A nanobody against a MORN repeat protein

The starting design is a nanobody set mainly against the strands of a MORN repeat-containing protein from a Gemmatimonadota bacterium. All structures and binding effects described here come from computation, not experiment.

Target: MLQELLAKWRSRNDGPYEDYHDNGELWMKGSYSDGKEDGPFESFFKNGQPEWVCSFAKGELNGPFESYHEDGQLESKGSYSHGKKCGEWTEGTETVRYPSCPPARD

Starting nanobody: QVQLVESGGGLVQPRGSLRLSCAASGFTGNVLRVSWYRQAPGKEREMVSTIFIAFDKTNYSDSVKGRFTISRDNAKNTVYLHMNSLKPEDTAVYYCNAGHKYFGPWGQGTQVTVSS

Modelled complex:
């Protein structure tokens, strides 16, 4: 098992994170904690418009989510809990209902 | 923990097609994205395509857009890279990864060779 290498790898990559499109424009930003996605993440189309925004808690989707078309119009909106869609969602032109969002647990 | 294994490479003629597979083990579906990268001899590893698992959104480098398609099969915990209209410049070792290109470890990859 490569526990020591993984620990070094995690510590080198924790904190703010950015990635870029092949044309050099910002593609995605967020942050990592203990090697996992944590807190807000955002992505952008090559033209700089927001593509999606979400939140993670310890590597799992948790909290609000929105996505957009390249012209800036809303594509999808709702919430996640423990990596799963919950509550009421807008998906395209339709409203879709998932199981209610549970309260946070450790 | 996600462990990803690449397969499906080979020798193919120009304008041919090939499907690469990226199979997950220990995968529970909480991975933000799976990306395909490639590295040709003497060049840096470059991103080819990404699928954001939870959102079913895809991204492609300009060099492959319109020719390659990334997809997934939830039942098999597998991500595919469908490569069409292959060119000699697509020759490279292809890798899949569940994070930023600096997140390790990288696997052995799968060699794609397009004859010239």

Numbering runs sequentially along each chain, without an antibody scheme. The nanobody's CDR2 lies across target Trp27, Trp52 and Phe65, CDR1 meets target Tyr17 and Phe56, and CDR3 reaches target Asn13 in a helix. Each candidate is compared with the parent, the best design so far. Mutations are always in the nanobody, and the partners they touch belong to the target.

1. What does Leu32Tyr/Phe55Tyr do? In CDR1, Leu32 contacts target Glu37, Phe41 and Phe56, while Phe55 in CDR2 sits among target Trp52, Cys54, Leu61, Phe65 and Tyr80. Prediction: The candidate ranks far lower, with no reliable pose. Hydroxyls may be costly to bury in these mostly nonpolar sites, though either mutation could be responsible.

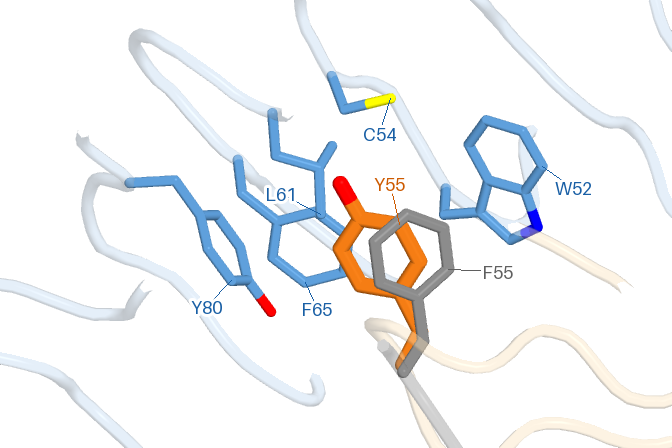
Phe55Tyr laid onto the parent's pose, with the old side chain gray, the new one orange, and target Trp52, Cys54, Leu61, Phe65 and Tyr80 blue. The close-ups each come from a single predicted structure, whose polar contacts are dashed; some don't hold up in repeat predictions, and the text doesn't count them.

2. How does Phe55Tyr/Pro105Trp fare? Phe55 occupies that hydrophobic patch, and Pro105 in CDR3 has no lasting partner. Prediction: It underperforms badly in silico, and its placement is uncertain. Suspicion falls on the recurring Tyr55, but replacing proline could also disturb CDR3.

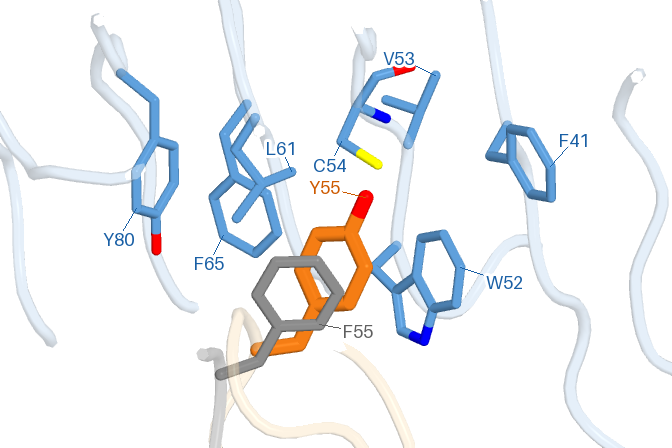
Phe55Tyr laid onto the parent's pose, near target Trp52, Leu61 and Phe65.

3. What follows from Arg33Asn/Ala54Trp? Arg33 in CDR1 hydrogen-bonds to target Tyr17, forms a salt bridge with Asp19 and rests against Trp27 and Met28. Ala54 in CDR2 grazes target Leu61 and Tyr80. Prediction: The pair is predicted to be neutral, so the parent stays. Asn33 only brushes target Trp27 and Met28, while Trp54 meets Phe56, Glu60, Leu61 and Gly83. The nanobody shifts, loosening its Asn59 and Asp62 contacts, so gains and losses may cancel.

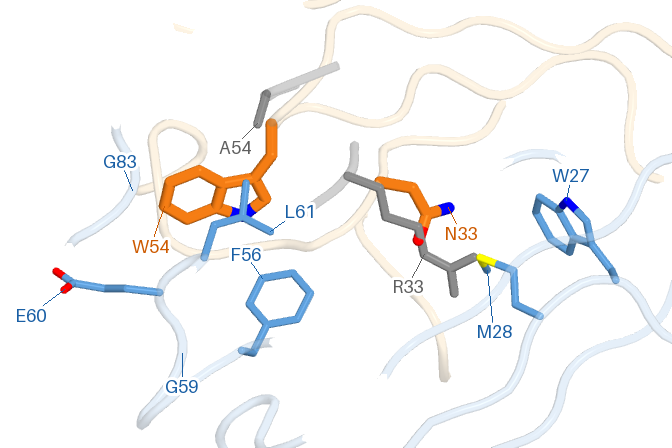
Ala54Trp and Arg33Asn with target Trp27, Met28, Phe56 and Leu61.

4. What is the effect of Phe52Leu? This CDR2 ring lies against target Trp27, Met28 and Trp52. Prediction: The mutation is expected to hurt severely, and no dependable pose emerges. Leucine is still hydrophobic, but probably cannot replace a broad, flat face among tryptophans.

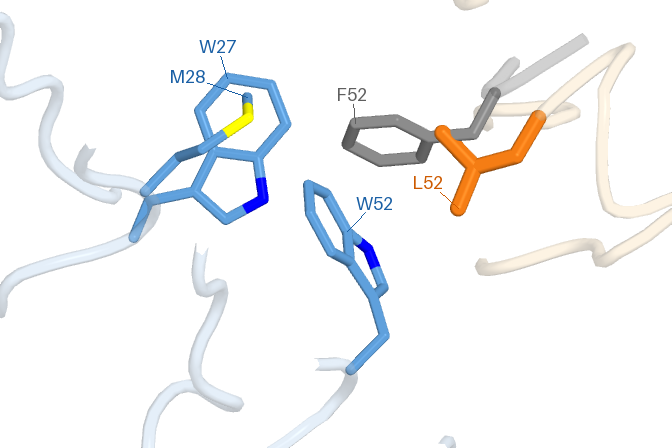
Phe52Leu with target Trp27, Met28 and Trp52.

5. How does Thr50Ser/Lys57Arg compare? In CDR2, Thr50 touches target Trp27 and Lys57 pairs with target Glu75. Prediction: It ranks level with the parent and is not kept. Ser50 still touches Trp27, and Arg57 bridges target Glu51 and Glu75 while hydrogen-bonding to the Tyr68 backbone. Either positive side chain seems to suit this acidic spot.

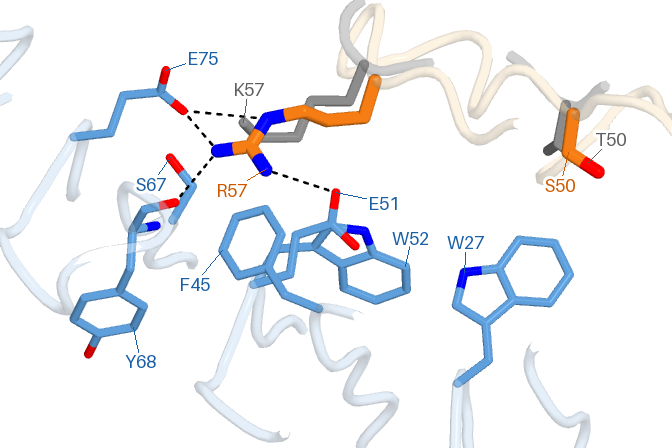
Lys57Arg and Thr50Ser with target Trp27, Glu51, Tyr68 and Glu75.

6. What happens with Phe52His? The parent's ring again starts against target Trp27, Met28 and Trp52. Prediction: This candidate is far inferior by the score and cannot be placed reliably. Together with the leucine result, this suggests the site needs a ring that is both large and nonpolar.

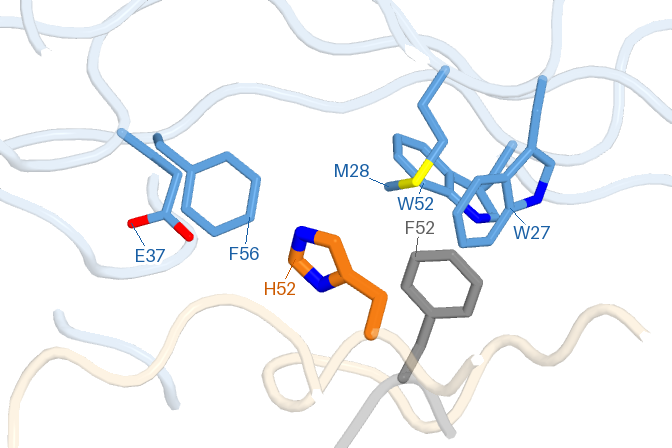
Phe52His with target Trp27, Met28 and Trp52.

7. What does Leu32Asp do? The leucine sits beside target Glu37, Phe41 and Phe56. Prediction: It is predicted to be strongly deleterious, leaving the pose unresolved. Aspartate would likely bury a charge against phenylalanines and repel Glu37.

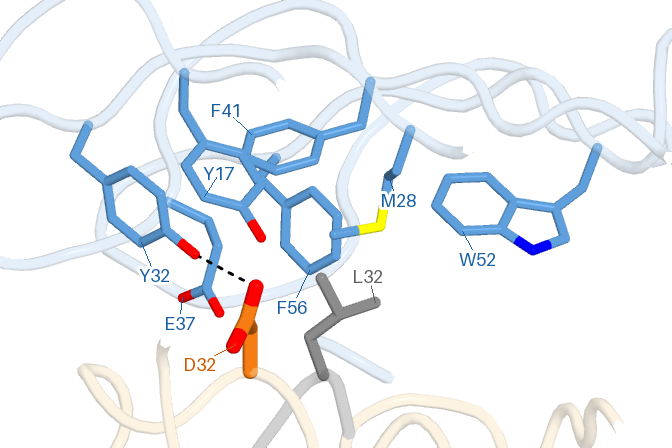
Leu32Asp with target Glu37, Phe41 and Phe56.

8. How does Phe55Trp fare? Phe55 nestles in the patch around target Trp52, Leu61 and Phe65. Prediction: The candidate ranks much lower, without a trustworthy pose. As a lone mutation, it shows that this position is sensitive, perhaps because the site is too snug for an indole.

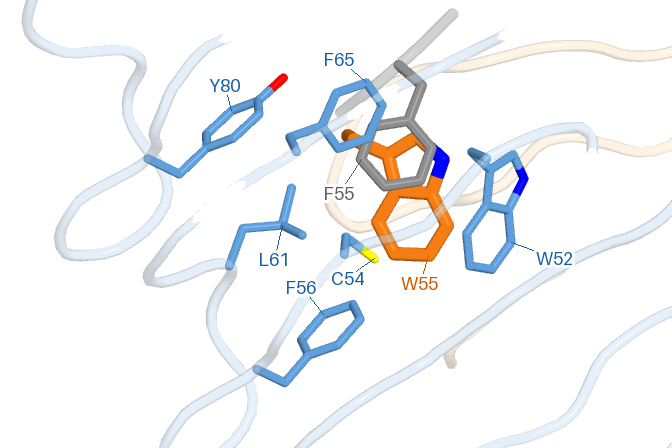
Phe55Trp with target Trp52, Cys54, Leu61 and Phe65.

9. What comes of Arg33Leu/Phe55Asn? Arg33 makes polar links to target Tyr17 and Asp19, and Phe55 covers the hydrophobic patch. Prediction: The pair is expected to hurt greatly, and no convincing complex forms. Losing Phe55 is the likelier cause, since an earlier candidate holds level without Arg33, but neither mutation is isolated.

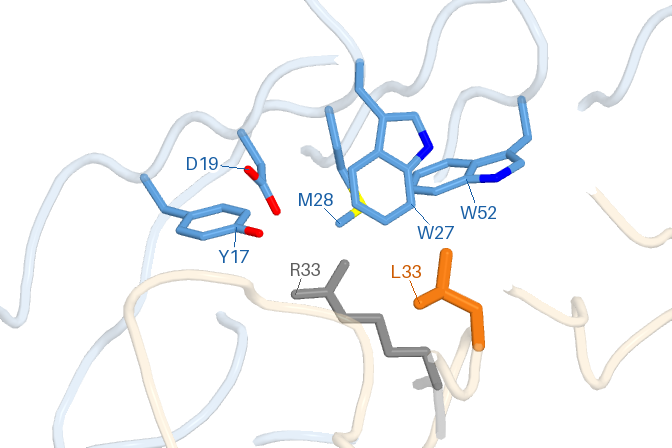
Arg33Leu with target Tyr17, Asp19, Trp27 and Met28.

10. What about Tyr102Trp/Phe103Tyr in CDR3? Tyr102 skims target Trp9 and Asn13, and Phe103 contacts target Asn13 and Tyr32. Prediction: The ranking barely moves, and the parent remains. Trp102 makes a backbone hydrogen bond with Trp9, Tyr103 leans on that tryptophan, and both touch Asn13. The pose shifts and nanobody Asp62 loses its hydrogen bond to target Asp22, possibly offsetting the gains.

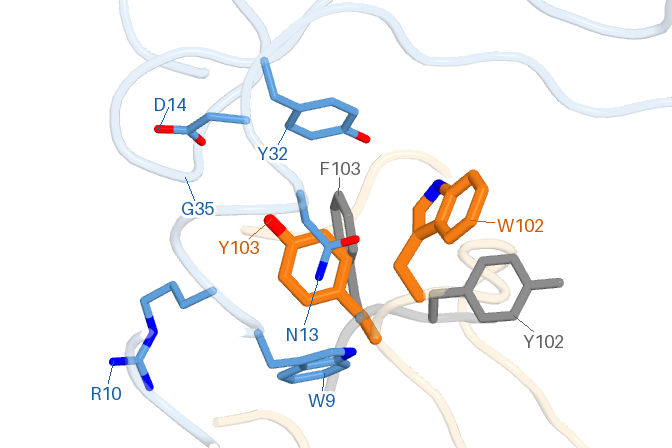
Phe103Tyr and Tyr102Trp with target Trp9, Asn13 and Tyr32.

11. How does Leu32Ile compare? Leu32 touches target Glu37, Phe41 and Phe56. Prediction: The mutation is predicted to be neutral and is dropped. Ile32 keeps only Phe56, and nanobody Arg33 loses its salt bridge to target Asp19. Hydrophobic character may matter more here than exact shape.

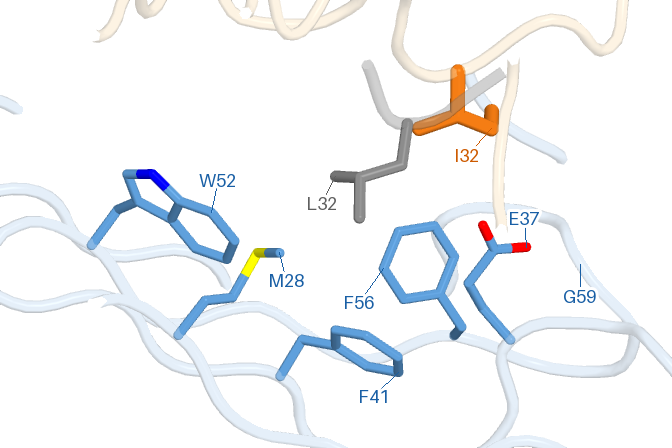
Leu32Ile with target Glu37, Phe41 and Phe56.

12. What is the effect of Asn59Tyr? This CDR2 asparagine rests on target Trp27. Prediction: The candidate outperforms the parent in silico and replaces it. Tyr59 lies against target Trp27 and Glu51 and hydrogen-bonds to Glu51 and Trp52. A ring with a polar tip plausibly suits this mixed surface. The pose shifts, costing nanobody Arg33 its Asp19 and Met28 contacts and Leu32 its Phe41 contact.

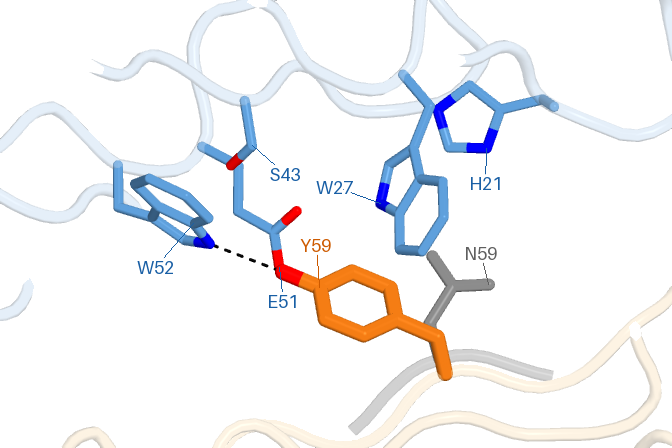
Asn59Tyr with target Trp27, Glu51 and Trp52.

13. What does Arg33Tyr do? In the new parent, Arg33 hydrogen-bonds to target Tyr17. Prediction: It ranks lower and is discarded. Tyr33 keeps that bond and adds contact with target Met28, so the contacts do not explain the drop.

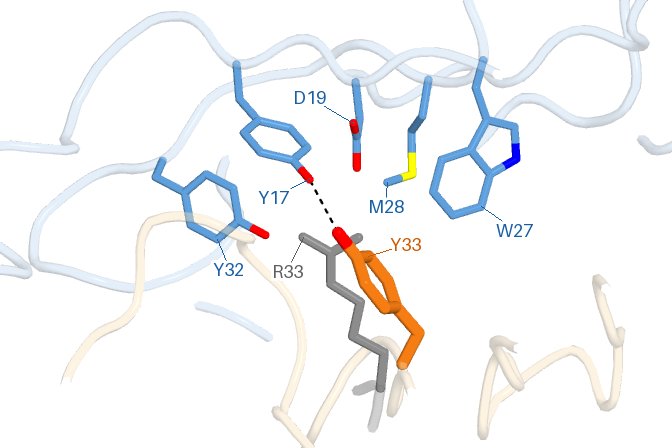
Arg33Tyr with target Tyr17, Asp19 and Met28.

14. How does Leu32Phe/Tyr102Gly fare? Leu32 now contacts target Glu37 and Phe56, while Tyr102 only grazes target Asn13. Prediction: The pair is predicted to be beneficial and becomes the parent. Phe32 keeps both partners and adds target Trp52, nanobody Phe55 regains target Tyr80, and Gly102 stays peripheral. Fuller aromatic packing is a plausible reason, although glycine's share cannot be separated.

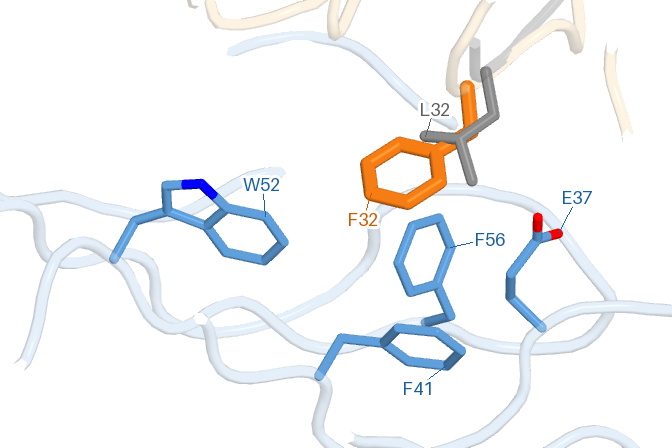
Leu32Phe with target Glu37, Phe41, Trp52 and Phe56.

15. What follows from Val34Met? This CDR1 valine has no persistent target contact. Prediction: The candidate ties with the parent, which stays. Met34 also remains clear of the target, probably explaining the lack of change.

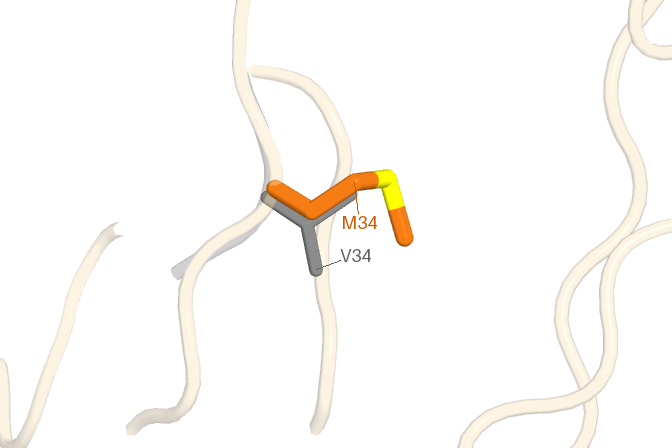
Val34Met, with no target residue close enough to draw.

16. What happens with Phe32Trp/Phe55His? Phe32 touches target Glu37, Trp52 and Phe56, and Phe55 spans the patch from target Trp52 to Tyr80. Prediction: The pair is inferior by the score and is set aside. Trp32 adds target Phe41 and a hydrogen bond to Glu37, but His55 lets go of Cys54, Leu61 and Tyr80. That lost packing may outweigh the gains, though Trp32 is not tested alone.

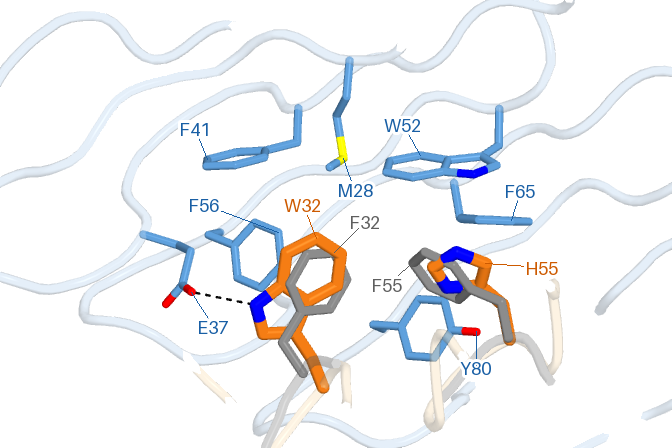
Phe32Trp and Phe55His with target Glu37, Trp52, Phe56 and Phe65.

17. What does Asn30Ser do? In CDR1, Asn30 by now only brushes target Gly59 and Glu60. Prediction: It is expected neither to help nor to hurt, and the parent stands. Ser30 holds no steady contact, suggesting this edge contributes little.

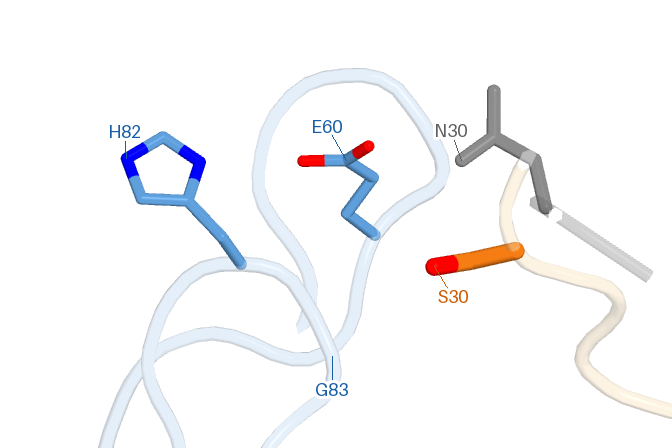
Asn30Ser with target Glu60, His82 and Gly83.

18. How does Lys101Pro compare? Lys101 in CDR3 has no consistent partner. Prediction: The candidate ranks about the same and is not adopted. Pro101 meets target Tyr17 and nanobody His100 reaches target Asn13, but these additions appear too minor to matter.

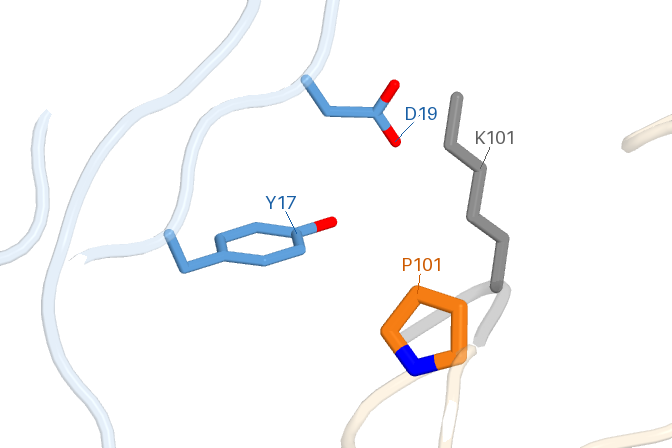
Lys101Pro with target Tyr17 and Asp19.

The best design is candidate 14, carrying Leu32Phe/Asn59Tyr/Tyr102Gly. It ranks higher than the start, and its predicted interface is moderately confident.

Final nanobody: QVQLVESGGGLVQPRGSLRLSCAASGFTGNVFRVSWYRQAPGKEREMVSTIFIAFDKTYYSDSVKGRFTISRDNAKNTVYLHMNSLKPEDTAVYYCNAGHKGFGPWGQGTQVTVSS

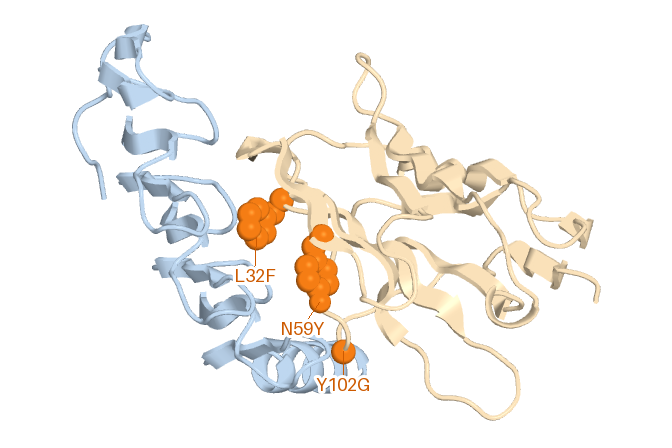
The final complex, with the target pale blue, the nanobody pale orange and the mutated side chains as orange spheres.

The predictions favor a nanobody that covers the target's exposed aromatic strands. Binder positions 52 and 55 do best as phenylalanine, the first against target Trp27, Met28 and Trp52, the second against Trp52, Cys54, Leu61, Phe65 and Tyr80. Position 32 suits a hydrophobic side chain beside target Phe56, with phenylalanine in the best design. Position 59 favors tyrosine on target Trp27, a contact that persists in the final model while its hydrogen bonds do not.

Around this core, the predictions support a positive residue at binder position 57 facing target Glu75, and arginine over tyrosine at 33 beside target Tyr17. The nanobody's framework Met47 on target Trp27 and Asp62 paired with target Lys46 persist, but are untested. The models disfavor aspartate at binder position 32 and every tested replacement of Phe52 or Phe55, although only tryptophan is tried alone at 55. Extra CDR3 contacts bring no predicted gain.